Client: A phenylalanine on a target strand pairs its backbone with my nanobody. The target is a DUF4136 domain-containing protein from Flavobacteriaceae.

Target sequence: MKTLKSIFALVSLICLVSCSSSKQTTVLDDDYKLTTVEYQAEDNSIEDLLNSYSDKSKFKKGQSLKESTFIQERERIAKLIRENKDPNFSIDQVSFEVDTTSTKNKFSVTAVVKE

Starting nanobody: EVQLQASGGGLVQAGGSLRLSCAASGRTSSIYVMAWFRQAPGKEREFVTAINLRVGLLSYTDSVKGRFTISRDNAKNTVYLEMNSLKPEDTAVYYCATSTRSKIKVFIKEEDFDYWGQGTQVTVSS

A model of the two together, with the target as the first chain:
């Protein structure tokens, strides 16, 4: 009964292939913690202003990625610029970039002010 | 409910530049994130860049950082992808997509997006 032995060998091979495909590790967003916040602006006087008030940032080292922090920081930056440099400054001129590639389970933020 | 029209693709030499546009229509007030994905021949569709319209958060895949810029037209429901220093490996069909879900994410994946455009071909010759 050579055909029965061949069927058993094929079944064993298929089983091995099937068992190998399920082992992806899922990384949750809550596992990522903030390291640093940097400020960039095309206008050096605005960049200096942002850096001089960086201790007032709504971001805290070690925090998770939270939408509310981005909203609050964007509002803080816009208010700071309106009060000190440009009363007509639009909040839409503030954006953020997040980098997750430098350190596993960490992220950094760059706040970018455009003209 | 949301329709997306991607445009601006073409043939360009390596080192060249292109600008893609994605115009949204329909129920655009519900759009939370707009993104670009790309699919090269024989490969899975991959994330390129996104803008979270509520918070102003920009995200880029590593291979395009410093070369590609996502932006939006404040007066229109349109996002742009400015592509500079193009390489042959950037050759792909580029798709724009939108998400109406409000959760901010570290990893932006294809399944996070509800509406998709038809795509526009970008070909970078060596």
């Amino acid at each position: 009964m050579k055909t029965l032995k061949s069927i058993f060998a094929l079944v064993s091979l298929i089983c091995l292939v099937s068992c190998s495909s399920s082992k992806q590790t899922t990384v949750l967003d809550d596992d990522y913690k903030l390291t640093t916040v940097e400020y960039q602006a095309e206008d050096n006087s605005i960049e200096d202003l942002l850096n001089s008030y960086s201790d007032k940032s709504k971001f805290k080292k070690g925090q998770s990625l939270k939408e509310s922090t981005f909203i609050q920081e964007r509002e803080r930056i816009a208010k700071l610029i309106r009060e000190n440099k440009d009363p007509n400054f639009s909040i839409d001129q503030v954006s953020f970039e997040v980098d997750t590639t430098s350190t596993k389970n960490k992220f950094s933020v760059t706040a970018v002010v455009k003209e | 409910e949301v329709q997306l029209q991607a445009s601006g693709g073409g043939l360009v030499q390596a080192g060249g530049s292109l600008r893609l546009s994605c115009a949204a229509s329909g129920r655009t007030s519900s759009i939370y994130v707009m993104a670009w994905f790309r699919q090269a021949p024989g490969k899975e569709r991959e994330f390129v860049t996104a803008i979270n319209l509520r918070v102003g958060l920009l995200s880029y895949t590593d291979s395009v950082k410093g070369r590609f810029t996502i932006s939006r037209d404040n007066a229109k429901n349109t996002v742009y992808l400015e592509m500079n220093s193009l390489k042959p490996e950037d050759t792909a069909v580029y798709y724009c997509a939108t998400s109406t879900r409000s959760k901010i994410k570290v990893f932006i994946k294809e399944e996070d997006f509800d509406y998709w455009g038809q795509g526009t071909q970008v070909t970078v010759s060596s």

Consultant: Every structure and binding effect here is a computational prediction, not a measurement. Numbering is sequential along each chain. That phenylalanine, target F96, meets the binder's CDR2 loop, while CDR3 touches target loops and a helix. Each candidate is compared with the parent sequence, the best design so far.

Client: Binder V106 touches target D29, Y32 and T100, with a backbone hydrogen bond to D29. What's the binding outcome of V106T?

Consultant: No meaningful predicted shift, so valine stays. Threonine loses D29 but keeps Y32 and T100, perhaps because its shape is similar.

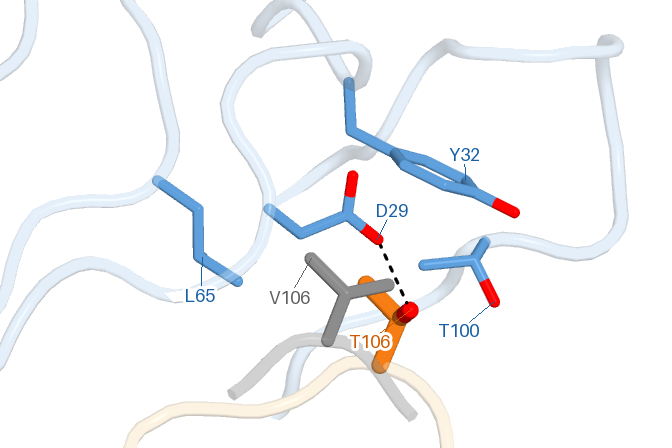
V106T beside target D29, Y32, L65 and T100, with the old side chain gray, the new orange and target residues blue. The close-ups each come from a single predicted structure, whose polar contacts are dashed; only those that persist from model to model count as bonds in the text.

Client: Binder L58 lies against target S95 and E97 and pairs backbones with F96. Which direction does affinity move with L58M?

Consultant: Downward, in the prediction. No reliable pose emerges, so contacts cannot explain the drop.

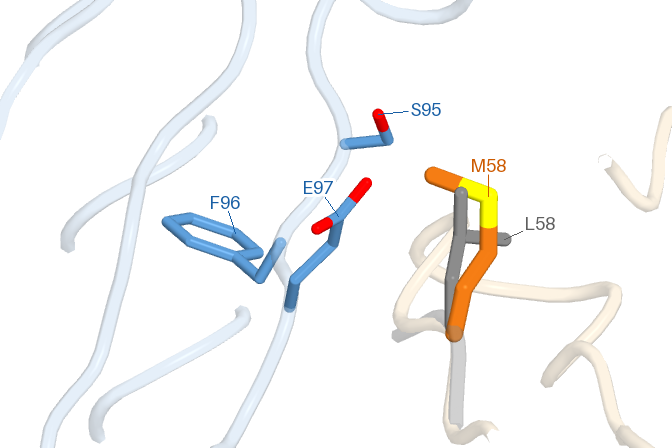
L58M overlaid on the parent pose, near target S95, F96 and E97.

Client: Binder I104 rests on target L65, E67 and F70. Is I104V expected to keep, gain or lose binding?

Consulant: It is expected to lose binding. Valine is only one carbon smaller, but the candidate's placement is uncertain, and so is the cause.

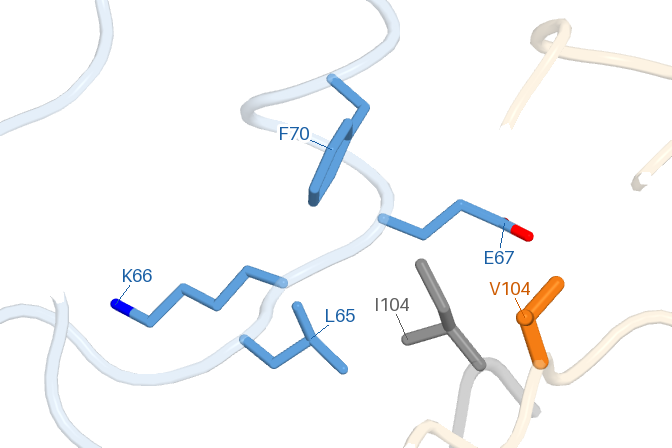
I104V overlaid on the parent pose, near target L65, E67 and F70.

Client: Back to binder L58, beside target S95 and E97. Your verdict on L58W: tighter, looser or the same?

Consultant: Looser, as modelled, with no dependable pose. Tryptophan's bulk might hinder strand pairing.

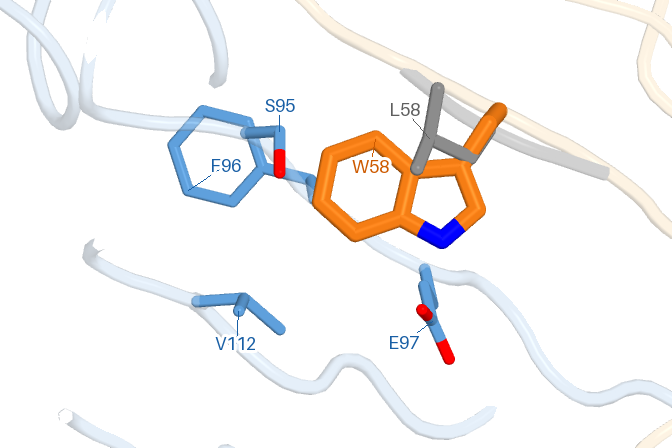
L58W overlaid on the parent pose, near target S95, E97 and V112.

Client: L58R puts a positive charge where leucine touches target E97. Is that bad news?

Consultant: Yes, predicted binding suffers. Arginine can pair with glutamate, but no trustworthy pose supports that here.

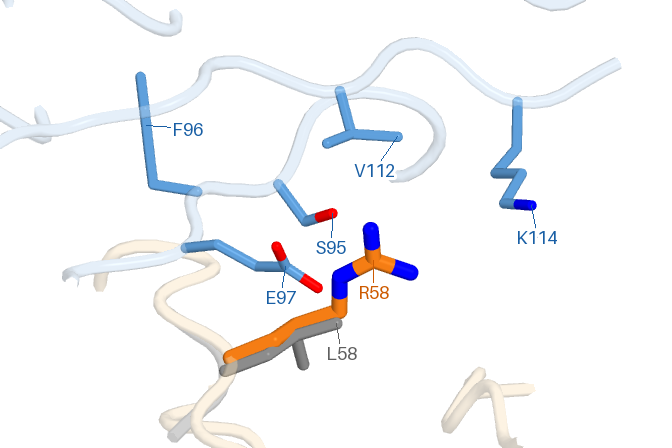
L58R with target S95, E97, V112 and K114.

Client: Is L58T, at the same spot against target S95 and E97, tighter or looser than the parent sequence?

Consultant: Looser, by prediction, and its placement is unresolved. Threonine generally suits strands, but may be too small or polar here.

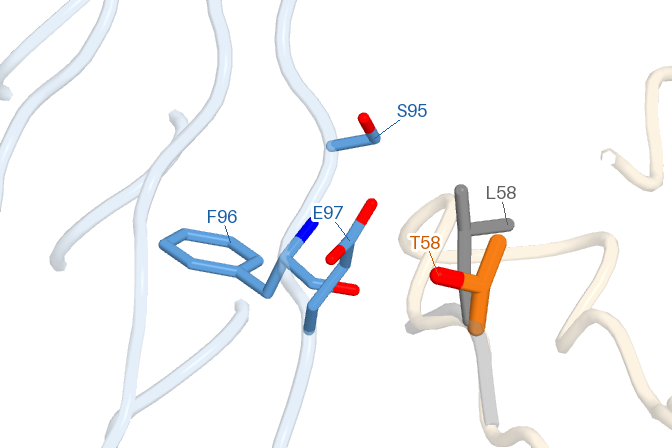
L58T overlaid on the parent pose, near target S95, F96 and E97.

Client: I104G removes the binder side chain touching target L65, E67 and F70. What's the outcome?

Consultant: A predicted improvement, giving a new parent sequence. Glycine only grazes E67, and the binder shifts. Its N74 hydrogen-bonds to target D92, its V106 trades target D29 for E67, and its F107 reaches target L65, while its L57 leaves target F70. Since valine fares worse, the benefit may come from glycine's backbone freedom more than from shrinking.

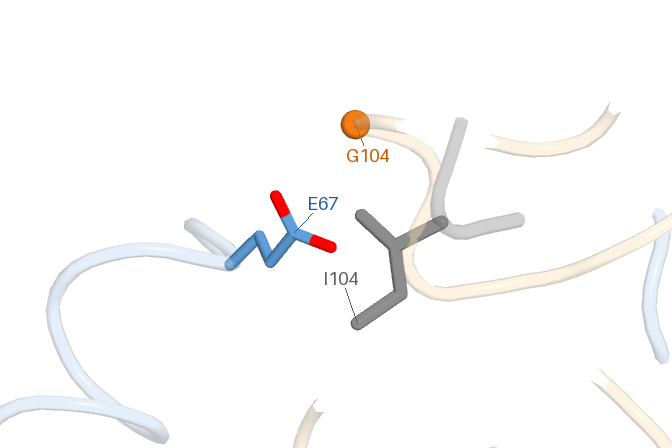
I104G near target E67, with the old binder overlaid on the new pose.

Client: Binder L58 now touches target S95 and pairs with F96. Which way does affinity go with L58F?

Consultant: Downward, as computed. Phenylalanine adds packing against target F96 and E97 and a backbone bond to V98, but neighbouring binder L57 loses F96 and E97 as the pose shifts. That trade may be unfavorable.

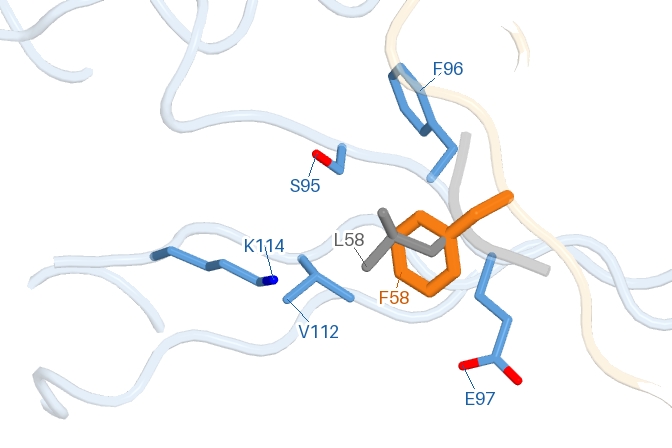
L58F with target S95, F96, E97 and V112.

Client: Binder L57 nestles against target F96, E97 and V98. Should L57D keep, gain or lose binding?

Consultant: A loss is expected. In a different pose, aspartate forms a salt bridge with target R74 and a hydrogen bond to the F96 backbone. These probably cannot replace leucine's hydrophobic packing.

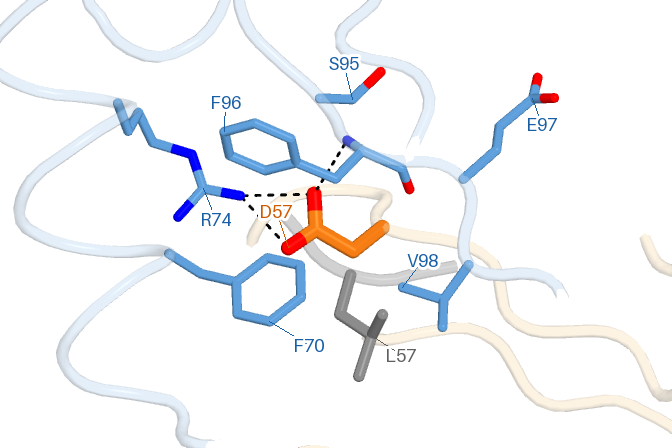
L57D with target F70, R74, F96 and V98.

Client: Binder G56 pairs backbones with target F96, and binder K105 just brushes target E67. Your verdict on G56N+K105I?

Consultant: Tighter, as predicted by the structures, and both swaps carry forward. N56 keeps the pairing, touches target S95 and hydrogen-bonds to the V94 backbone. I105 lies against target L65, K66, E67 and F70. The pose shifts, and binder L58 gains a backbone bond to target V98. Either swap could be responsible.

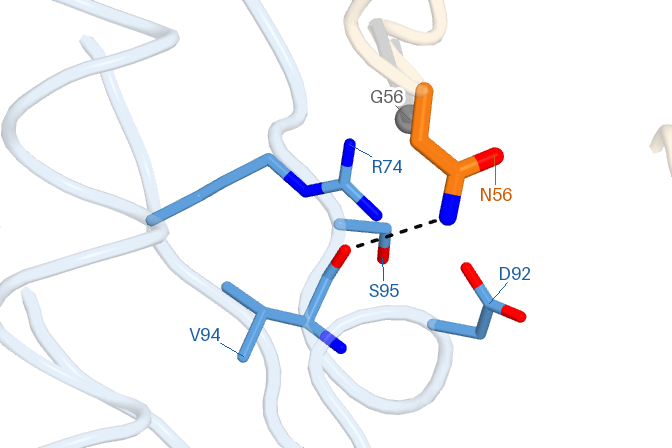
G56N with target R74, D92, V94 and S95.

Client: Binder L58 now pairs with target F96 and V98 and touches E97. Is L58F bad news in this setting?

Consultant: Yes, modelled binding suffers. Both backbone bonds survive, but the pose shifts and the residue contacts S95 instead of E97. An aromatic ring seems a poor fit.

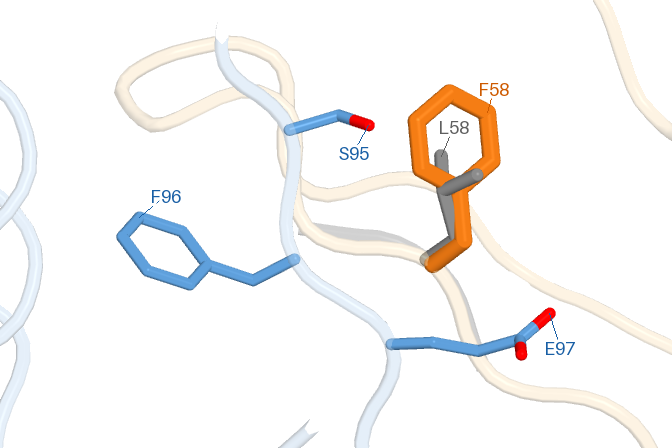
L58F with target S95, F96 and E97.

Client: Does L58I, replacing that same leucine against target E97, bind tighter or looser?

Consultant: Tighter, by prediction, and it joins the parent sequence. Both backbone bonds persist, and in a shifted pose binder N56 hydrogen-bonds to the target D92 backbone. Isoleucine branches close to the backbone, which may steady the strand, and unlike threonine it is wholly hydrophobic.

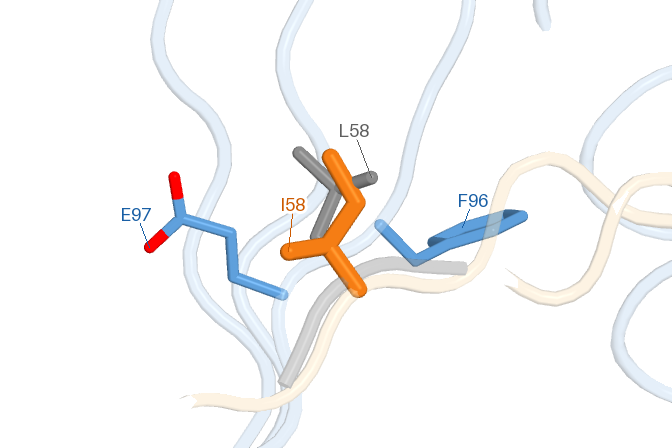
L58I with target F96 and E97.

Client: Binder F107 has no consistent target contact at this point. What comes of F107N?

Consultant: A computed improvement, which is kept. Asparagine touches and hydrogen-bonds to target Y32, plausibly turning an idle position into a useful one. Binder K103 also gains a salt bridge with target E67, although the hydrogen bonds from binder Y32 to E67 and binder N56 to target D92 disappear.

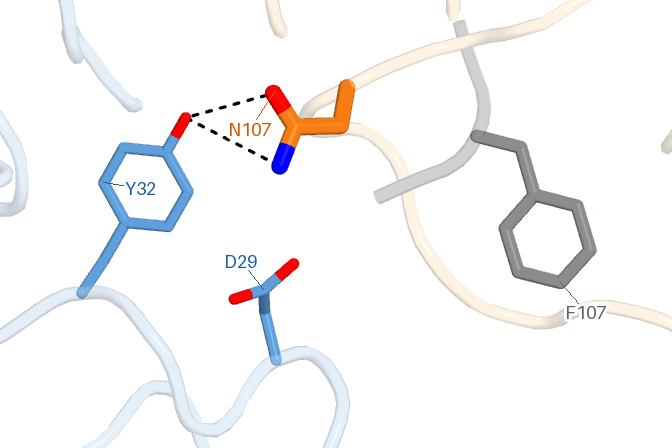
F107N near target D29 and Y32, with the old binder overlaid on the new pose.

Client: Binder N56 touches target R74 and S95 and bonds to V94 and F96, while binder K103 has that E67 bridge. Where does affinity move with N56G+K103I?

Consultant: Sharply downward, in the prediction. Glycine retains only the F96 pairing, and isoleucine scarcely reaches target T26. Binder Y32 and N52 hydrogen-bond to E67, apparently without making up for the lost polar contacts. The two swaps' effects cannot be separated.

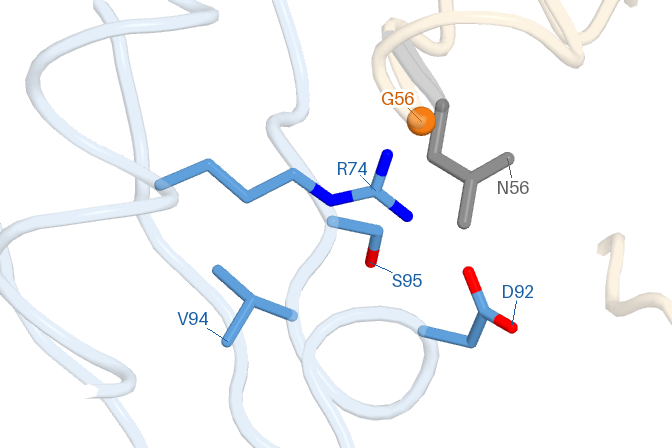
N56G with target R74, D92, V94 and S95.

Client: Binder I58 pairs with target F96 and V98 and touches E97. Would I58L keep, gain or lose binding?

Consultant: It is predicted to lose binding. Leucine keeps both backbone bonds but leans on F96 instead of E97. This again suggests that the branch position matters.

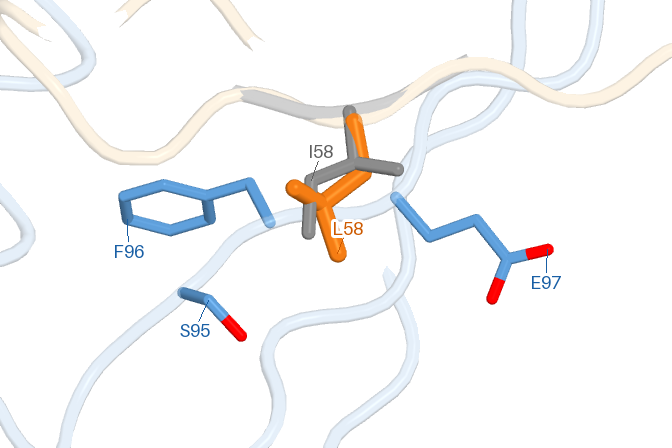
I58L with target S95, F96 and E97.

Client: Binder N56 reaches the target V94 backbone with its side chain. Your verdict on N56L?

Consultant: Looser, as modelled. Leucine touches target R74, D92 and S95 and still pairs with F96, but its side chain cannot hydrogen-bond to V94. That bond probably contributes to asparagine's advantage.

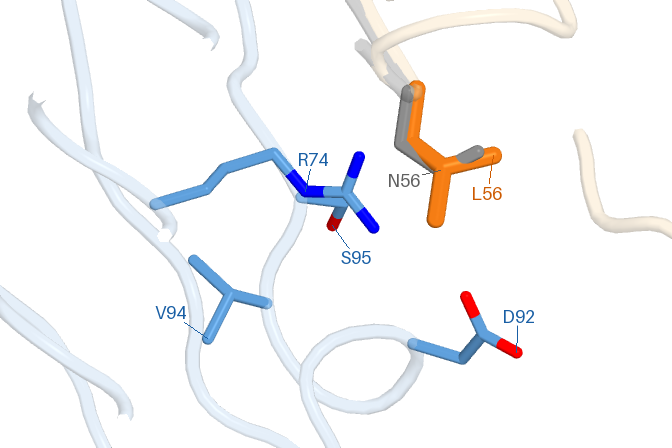
N56L with target R74, D92, V94 and S95.

Client: Binder I58 contacts target E97, and binder N107 bonds to target Y32. Is I58M+N107I bad news?

Consultant: Yes, computed binding falls. M58 keeps the backbone pairing and touches target S95, while I107 finds no lasting partner. The pose shifts, giving binder I105 more packing but breaking the bridge from binder K103 to target E67. The polar losses may matter, though neither swap can be blamed alone.

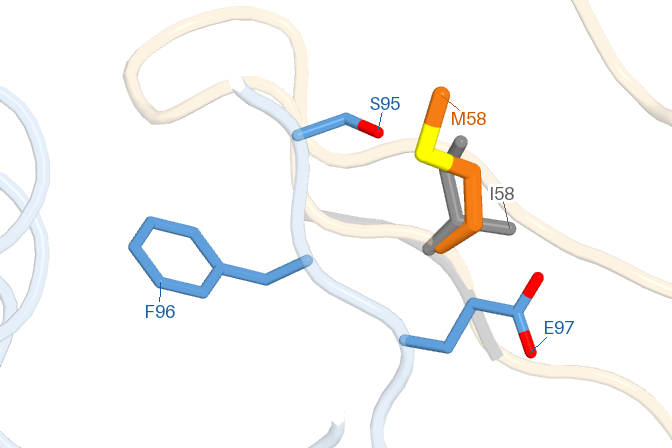
I58M near target S95, F96 and E97, with the old binder overlaid on the new pose.

Client: Which design comes out best?

Consultant: G56N+L58I+I104G+K105I+F107N. It is predicted to bind far better than the start, with a confidently modelled interface.

Final sequence: EVQLQASGGGLVQAGGSLRLSCAASGRTSSIYVMAWFRQAPGKEREFVTAINLRVNLISYTDSVKGRFTISRDNAKNTVYLEMNSLKPEDTAVYYCATSTRSKGIVNIKEEDFDYWGQGTQVTVSS

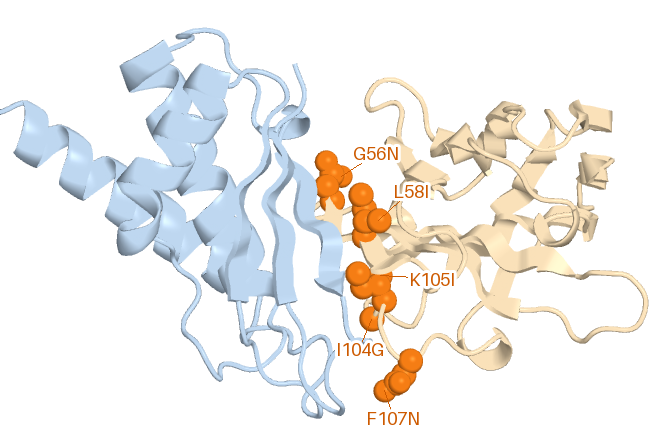
The final complex, with the target pale blue, the binder pale orange and side chains that differ from the start as orange spheres.

Client: What does this target want from a binder?

Consultant: The predictions favor a CDR2 backbone paired with target F96 and V98. Along it, they prefer asparagine at binder position 56 to reach the target V94 backbone, hydrophobic leucine at 57 against target F70, F96 and V98, and isoleucine at 58.

In CDR3, they favor glycine at 104 and asparagine at 107, bonded to target Y32, while 106 tolerates valine or threonine in the starting design. Binder K103 bridges to target E67 and binder I105 ends up against target V98, though neither position is tested alone.

They argue against aspartate at 57, leucine at 56, and aromatic, polar or long flexible side chains at 58, even when such swaps add contacts.